Editing a minibinder against a Paenibacillus DarT domain-containing protein

The target, a DarT domain-containing protein from Paenibacillus, has this sequence: MSRMEYYVLEHDRRLPANGANLAFPERMLRGYGHAEQQEVIYVKPDNSLTSSSLIEHPILLVSEELRATINKRIPEIAYKSVIVMDLKQQGQFDYAWMDFPEIPCLAPDRTETDNGQVHTIWVDPEALREAAIFQIPYYRSRVLVARVDVAESLLRKSLYGLKIRPIRLTGGEA

The starting minibinder, 76 residues long, is: MSEKKYKKIIDIMAEQLKEFYPKEEVEKFKKKLLEKALGKKGKNGKGGLSYLFNLAMSAHKDMEKEHKKVKKVKES

In silico complex, binder last:
Amino acid sequence: MSRMEYYVLEHDRRLPANGANLAFPERMLRGYGHAEQQEVIYVKPDNSLTSSSLIEHPILLVSEELRATINKRIPEIAYKSVIVMDLKQQGQFDYAWMDFPEIPCLAPDRTETDNGQVHTIWVDPEALREAAIFQIPYYRSRVLVARVDVAESLLRKSLYGLKIRPIRLTGGEA
Amino acid sequence: MSEKKYKKIIDIMAEQLKEFYPKEEVEKFKKKLLEKALGKKGKNGKGGLSYLFNLAMSAHKDMEKEHKKVKKVKES
């Protein structure tokens, strides 16, 4: 069996992380199923938002441009609209909370990182047979992973603030 | 967009604003926004979410101007 290549999709760390600047309602923090189909959230009064393709915390949100690129290739992934309004700056940012398939991290204590960035994660190799793009819960965050064909289509779009880098997904003995 | 859908989204917008503004001001915001969204231009119209959000930006500007006026009077 040829080995499939996978890439992590993450926020470009050279840009500010935006999630802490947003006021999330408690229902969203309870999970995807508790969110409304169309949510509206606000930038906190003394904060600002830098446009980027990905918000990682507390909830993994993708920009409308990123969502559209993903859904063009994989139309079956459901999503909920999350409109971020900056009332002070009169800005609007269109995000989506995509319902990516989950693949569990089998051995979180064996995850290999470099400078806080994961580069090797243990997963069930059988779960990868059907997965083009998915999320791996890892402690208090989610690692968004794409198969090489999906990752290449994203690279062609030059999506702002998105970093795409290789990741090893290994299913060795736990 | 249907009246039911506008009301639901306006309710969502208003709930979050209650963390930053008094209830009375938020209720005025809801009422004004709903009235504008269901006016002739918005009724069975092309407004969609973008139209609703543009109306919300305008209504918030009005709220901010009124809020600053009240704050200046109390400080004098």

The site centers on two stretches of target strand, Q38 to Y42 and I83 to Q92, with nearby loops. It offers nonpolar side chains (V40, I83, M85, L87) and the ring of Y42, among polar residues such as E36, Q90 and Q92. The binder's first helix lies along E36, V40 and Y42, and its third helix covers I83 to Q92.

All structures and binding outcomes here come from computation, and none is measured. Each mutant is compared with the parent sequence, meaning the best design up to that point. Edited positions always belong to the binder.

1. I9K, K61L and E64Q come together. In the first helix, I9 grazes target Q38; in the third, K61 rests against target Q90 and E64 brushes target K88. Predicted affinity is much lower, and the calculation finds no reliable bound arrangement. Putting a charge at 9 or removing those at 61 and 64 could be responsible, but the effects cannot be separated.

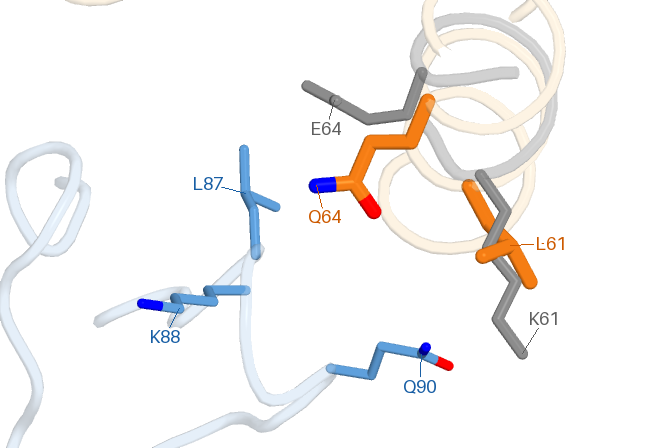
E64Q and K61L near target L87, K88 and Q90, with old side chains in gray, new ones in orange and target residues in blue. These views use one predicted model apiece and draw its polar contacts as dashes; the text counts only contacts that most of the models share.

2. F53Y adds a hydroxyl to a third-helix ring that sits against target V40, I83, M85 and Q92. The mutant is strongly favored by the calculation and becomes the parent sequence. Y53 keeps the same partners. Elsewhere, binder Y21 reaches target L87, and binder H60 meets target Y42 and hydrogen-bonds to it. Binder M13 and M57 lose their backbone hydrogen bonds, and M57 leaves target M85. The hydroxyl shows no hydrogen bond to the target, so it may act by shifting how the helices sit.

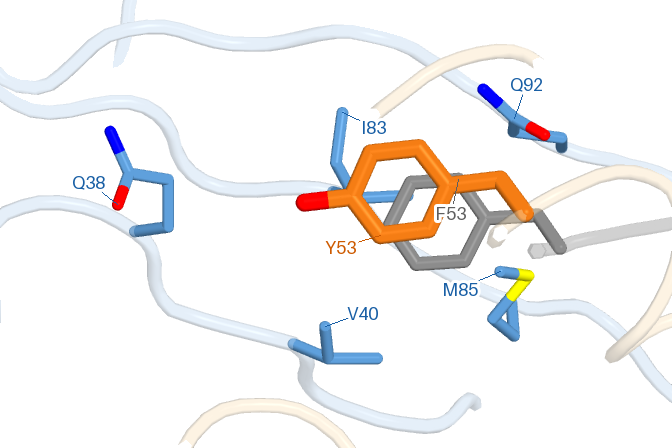
F53Y with target Q38, V40, I83, M85 and Q92.

3. Q16N shortens a first-helix side chain touching target P25 and Y42, while G47R in a loop and K74E in the third helix change residues with no lasting hold on the target. The mutant outperforms in silico, and all three edits join F53Y in the parent sequence. N16 keeps both neighbors and hydrogen-bonds to the backbone of target V40. Binder M57 regains target M85, while binder I12 loses V40. The shorter amide may suit the strand's backbone, though the other edits could also contribute.

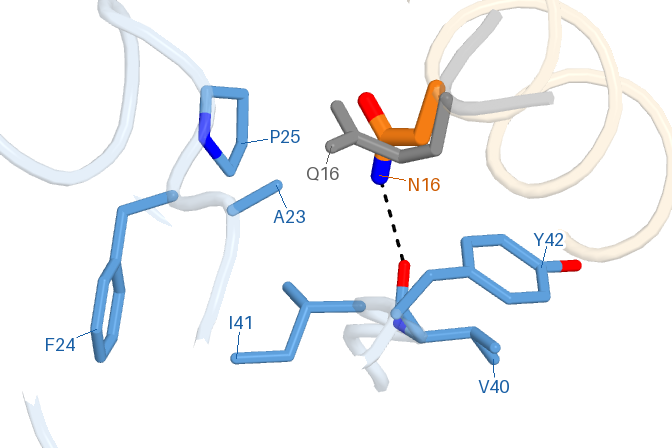
Q16N with target A23, P25, V40, I41 and Y42.

4. I9V, M13I and A59L alter I9, which now leans on target Q38, M13, which covers target V40, and A59, which makes no regular target contact. Predicted affinity is lower. V9 only skims Q38 and V40, I13 still touches V40, and L59 finds no partner. Binder H60 loses target M85. A looser fit along the strand is plausible, but no single edit can be blamed.

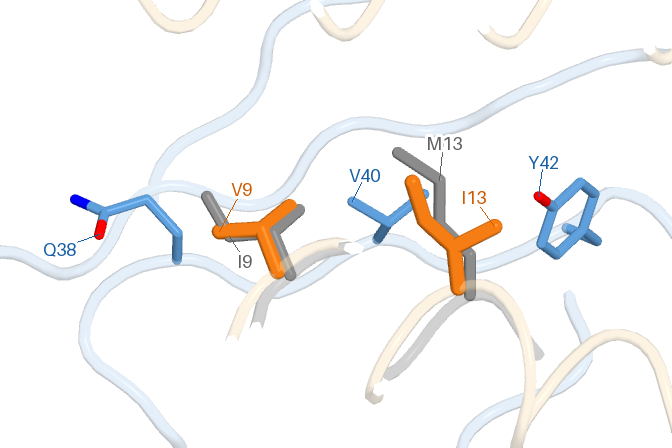
M13I and I9V beside target Q38, V40 and Y42.

5. M13I is made alone, replacing the methionine over target V40. It is predicted to be very harmful. I13 retains that contact and binder K61 gains a hydrogen bond to target Q90, so the contacts do not explain the drop. Isoleucine branches close to the backbone and may fit less well than flexible methionine. The milder loss in mutant 4 suggests that the accompanying edits partly compensate.

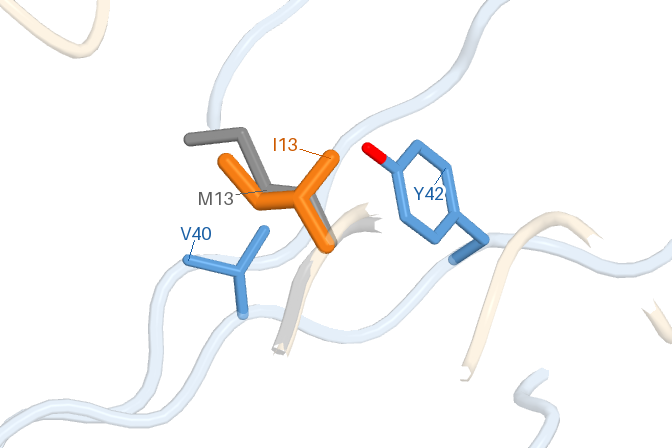
M13I beside target V40 and Y42.

6. This mutant carries K8Y, Y53L and M57N. K8 forms a salt bridge with target E36, Y53 touches target I83, M85 and Q92, and M57 spans target M85 and Q90 to Q92. The combination is disfavored by the calculation. Y8 trades the salt bridge for a hydrogen bond, L53 misses M85, and N57 only brushes M85 and Q90. Thinner coverage of M85 and the lost charge pair are both possible causes.

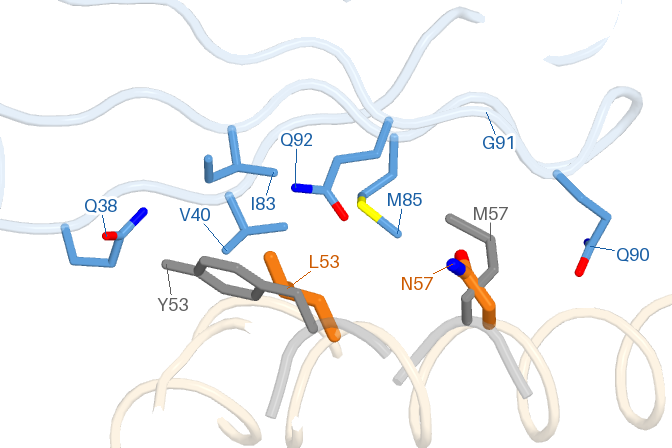
Y53L and M57N facing target V40, I83, M85, Q90, G91 and Q92.

7. I9T, M13F and N16Y all fall in the first helix, where I9 meets target Q38, M13 meets target V40, and N16 lies by target P25 and Y42 while bonding to the V40 backbone. The mutant underperforms badly in silico, with no dependable placement on the target. Two new rings may crowd the strand, and tyrosine is unlikely to reproduce the short amide's hydrogen bond.

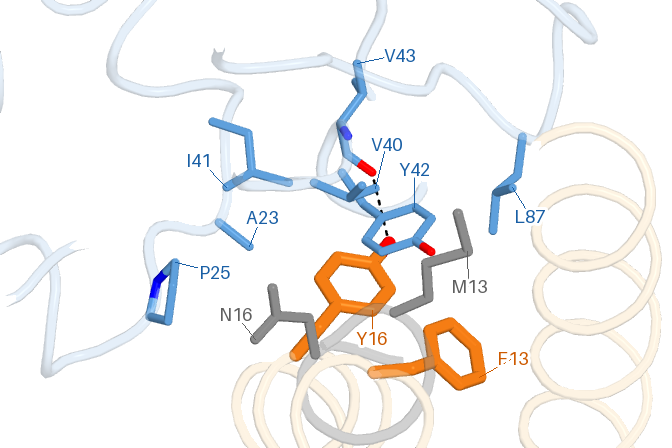
N16Y and M13F with target P25, V40, I41 and Y42.

8. Y53W, H60F and K61N change the third helix. Y53 covers target I83, M85 and Q92; H60 bonds to target Y42 and touches M85 and L87; K61 lies against target Q90. Together the edits are predicted to be harmful. W53 reaches target Q38 and V40 but leaves M85, F60 touches only L87 and K88, and N61 hardly reaches Q90. Phenylalanine cannot make histidine's hydrogen bond, which may account for part of the loss.

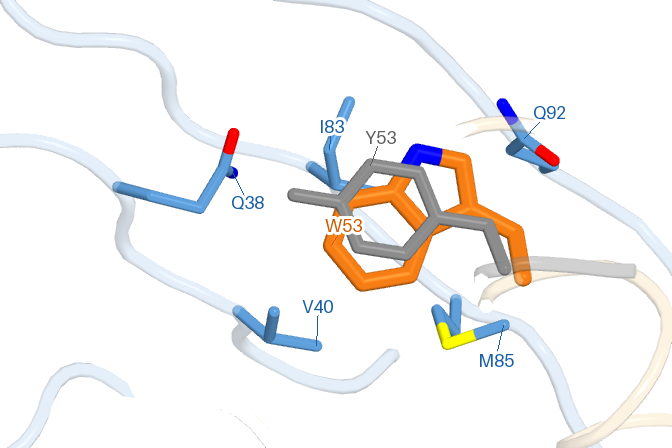
Y53W among target Q38, V40, I83, M85 and Q92.

9. M13K, L17M and F20V replace first-helix residues touching target V40 (M13), Y42 (L17), and A23, K44 and P45 (F20). The calculation strongly disfavors the mutant and cannot settle on a binding position. A charge beside nonpolar V40 is probably costly, as is shrinking the ring against P45, though neither edit is isolated.

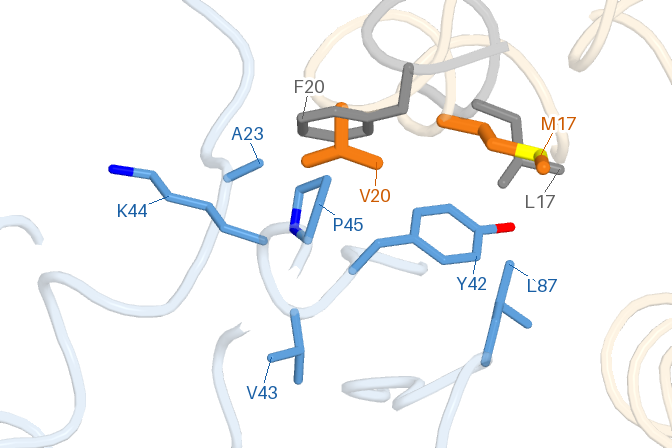
F20V and L17M near target A23, Y42, K44, P45 and L87.

10. L49F, Y53K and K61R alter the third-helix residues resting on target Q38 (L49), I83, M85 and Q92 (Y53), and Q90 (K61). This mutant underperforms in silico. F49 adds contact with I83, R61 stays on Q90, and K53 forms a salt bridge with target D94. However, both K53 and binder M57 lose M85. The new charge pair apparently does not make up for uncovering this nonpolar patch.

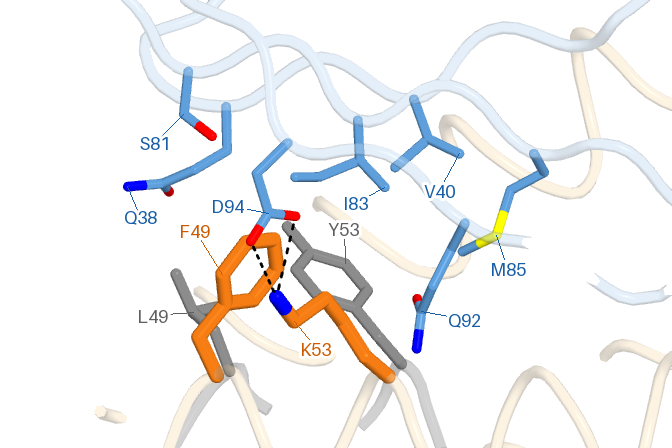
Y53K and L49F with target Q38, I83, M85, Q92 and D94.

11. A56F enlarges a third-helix alanine that only just reaches target M85. Predicted affinity is far lower. F56 contacts target Y42, M85 and L87, but binder H60 loses Y42, including the hydrogen bond, and also M85. The ring seems to take space that H60 needs, so the added contacts come at the expense of existing ones.

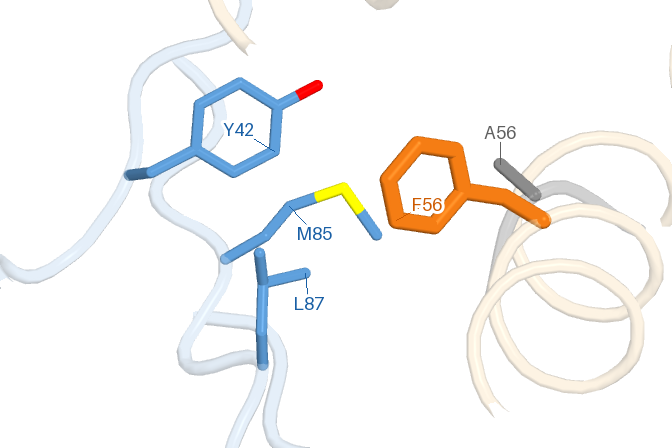
A56F with target Y42, M85 and L87.

12. N16I, Y21N and M57N come together. N16 bonds to the target V40 backbone beside P25 and Y42, loop residue Y21 touches target L87, and M57 spans target M85 and Q90 to Q92. The set is predicted to be very harmful, and no trustworthy complex emerges. Isoleucine has no side-chain hydrogen bond to offer, and the asparagines offer less nonpolar surface, so several anchors probably weaken at once.

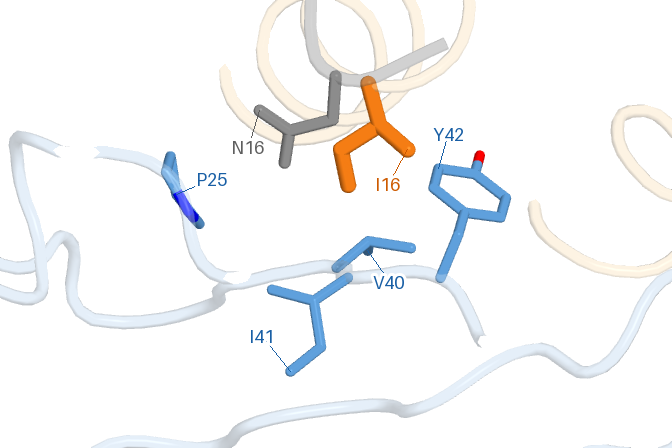
N16I, laid onto the parent's bound position, with target P25, V40, I41 and Y42.

13. L17A trims a first-helix leucine resting on target Y42. The mutant is heavily disfavored by the calculation. A17 still touches Y42, but binder N16 leaves that ring and gains hydrogen bonds to target R27 and E39. Binder F20 loses target K44, and binder K8 loses its close fit against target E36. Leucine's bulk likely keeps the helix seated.

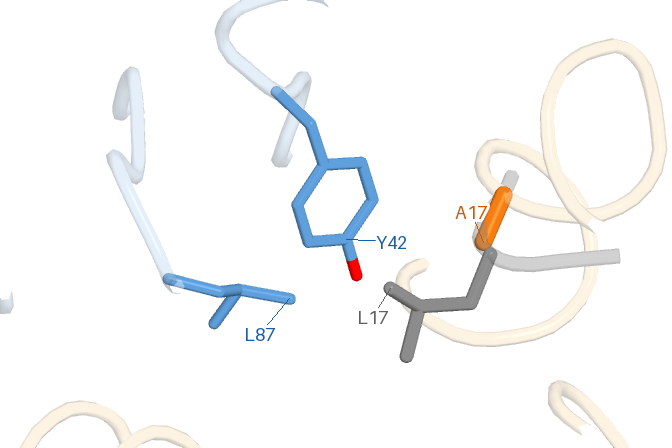
L17A near target Y42 and L87.

14. S50N changes a third-helix serine with no persistent target contact. The edit is predicted to be harmless, with essentially no change, and is not carried forward. N50 also stays clear of the target, which probably explains why either small polar residue serves.

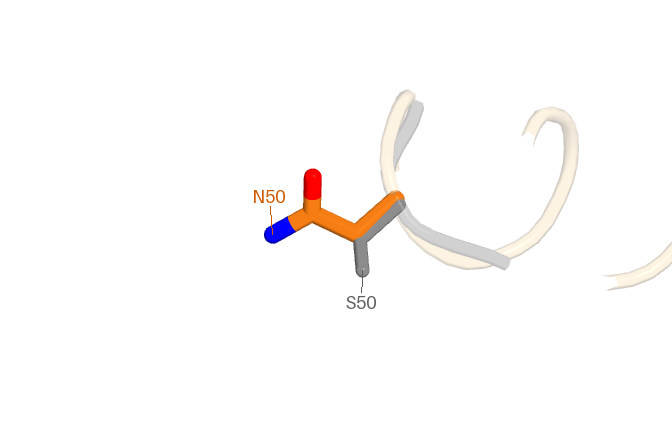
S50N, with no target residue close enough to be drawn.

15. Y53H swaps the ring lying on target I83, M85 and Q92. Predicted affinity is lower. H53 keeps these partners and hydrogen-bonds to Q92, while binder E15 gains a salt bridge with target R27. The contacts alone do not explain the loss; the smaller, more polar ring may cover I83 and M85 less well.

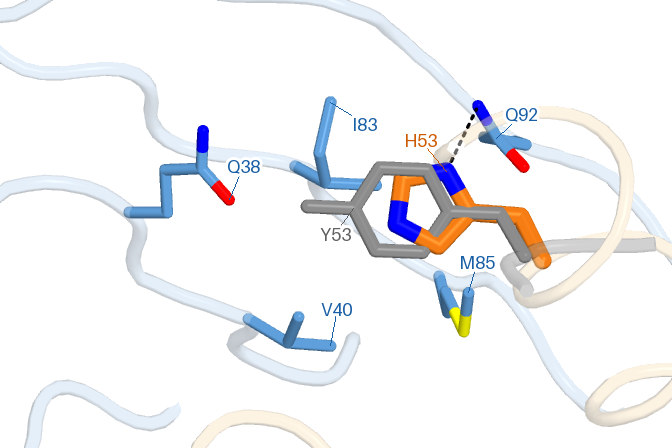
Y53H with target Q38, V40, I83, M85 and Q92.

16. L49S replaces the third-helix leucine against target Q38 with a small polar residue. The mutant underperforms by a wide margin in silico. S49 makes no lasting target contact, and binder H60 loses target M85 and its hydrogen bond to Y42. Since H60 lies about three turns away, L49 may help position the whole helix.

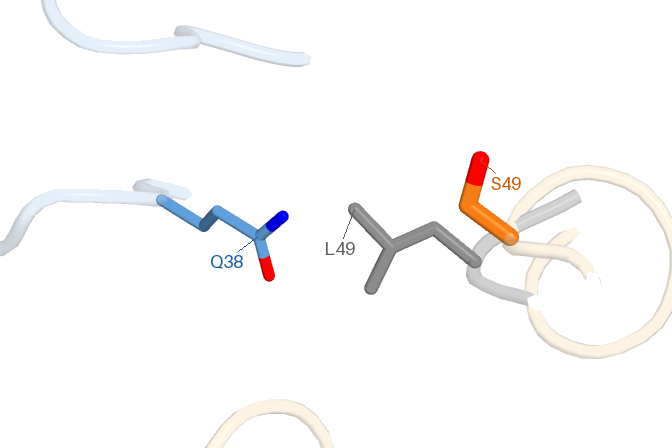
L49S beside target Q38.

The best design overall is mutant 3, carrying Q16N, G47R, F53Y and K74E. Its interface is modelled with confidence, and its predicted affinity is far higher than that of the start. Its sequence is: MSEKKYKKIIDIMAENLKEFYPKEEVEKFKKKLLEKALGKKGKNGKRGLSYLYNLAMSAHKDMEKEHKKVKKVEES

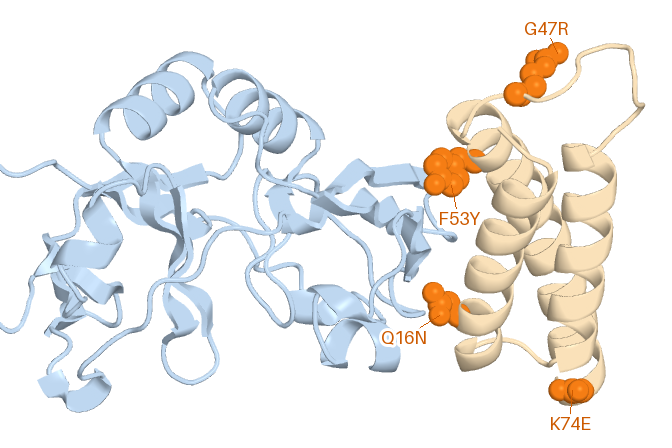
The final complex, with the target in pale blue, the binder in pale orange and the side chains that differ from the start as orange spheres.

On the binder's first helix, the predictions favor flexible methionine at 13 over target V40 and leucine at 17 against target Y42. On the third, they favor leucine at 49 by target Q38, tyrosine at 53 over target I83, M85 and Q92, and a small residue at 56. Alanine there appears to leave room for binder H60 to bond to target Y42.

Other preferences rest on combined edits and are less certain: a short amide at 16 for the target V40 backbone, lysine at 8 for target E36, isoleucine at 9 by Q38, rings at 20 and 21 against P45 and L87, methionine at 57 across M85 and Q90 to Q92, and a long side chain at 61 by Q90. Position 50 accepts serine or asparagine.

The predictions argue against isoleucine at 13, trimming the leucines at 17 or 49, crowding 56, and uncovering target M85. New hydrogen bonds and salt bridges appear in several disfavored mutants, so the calculation seems to reward them less than a close fit over the target's nonpolar strand surface.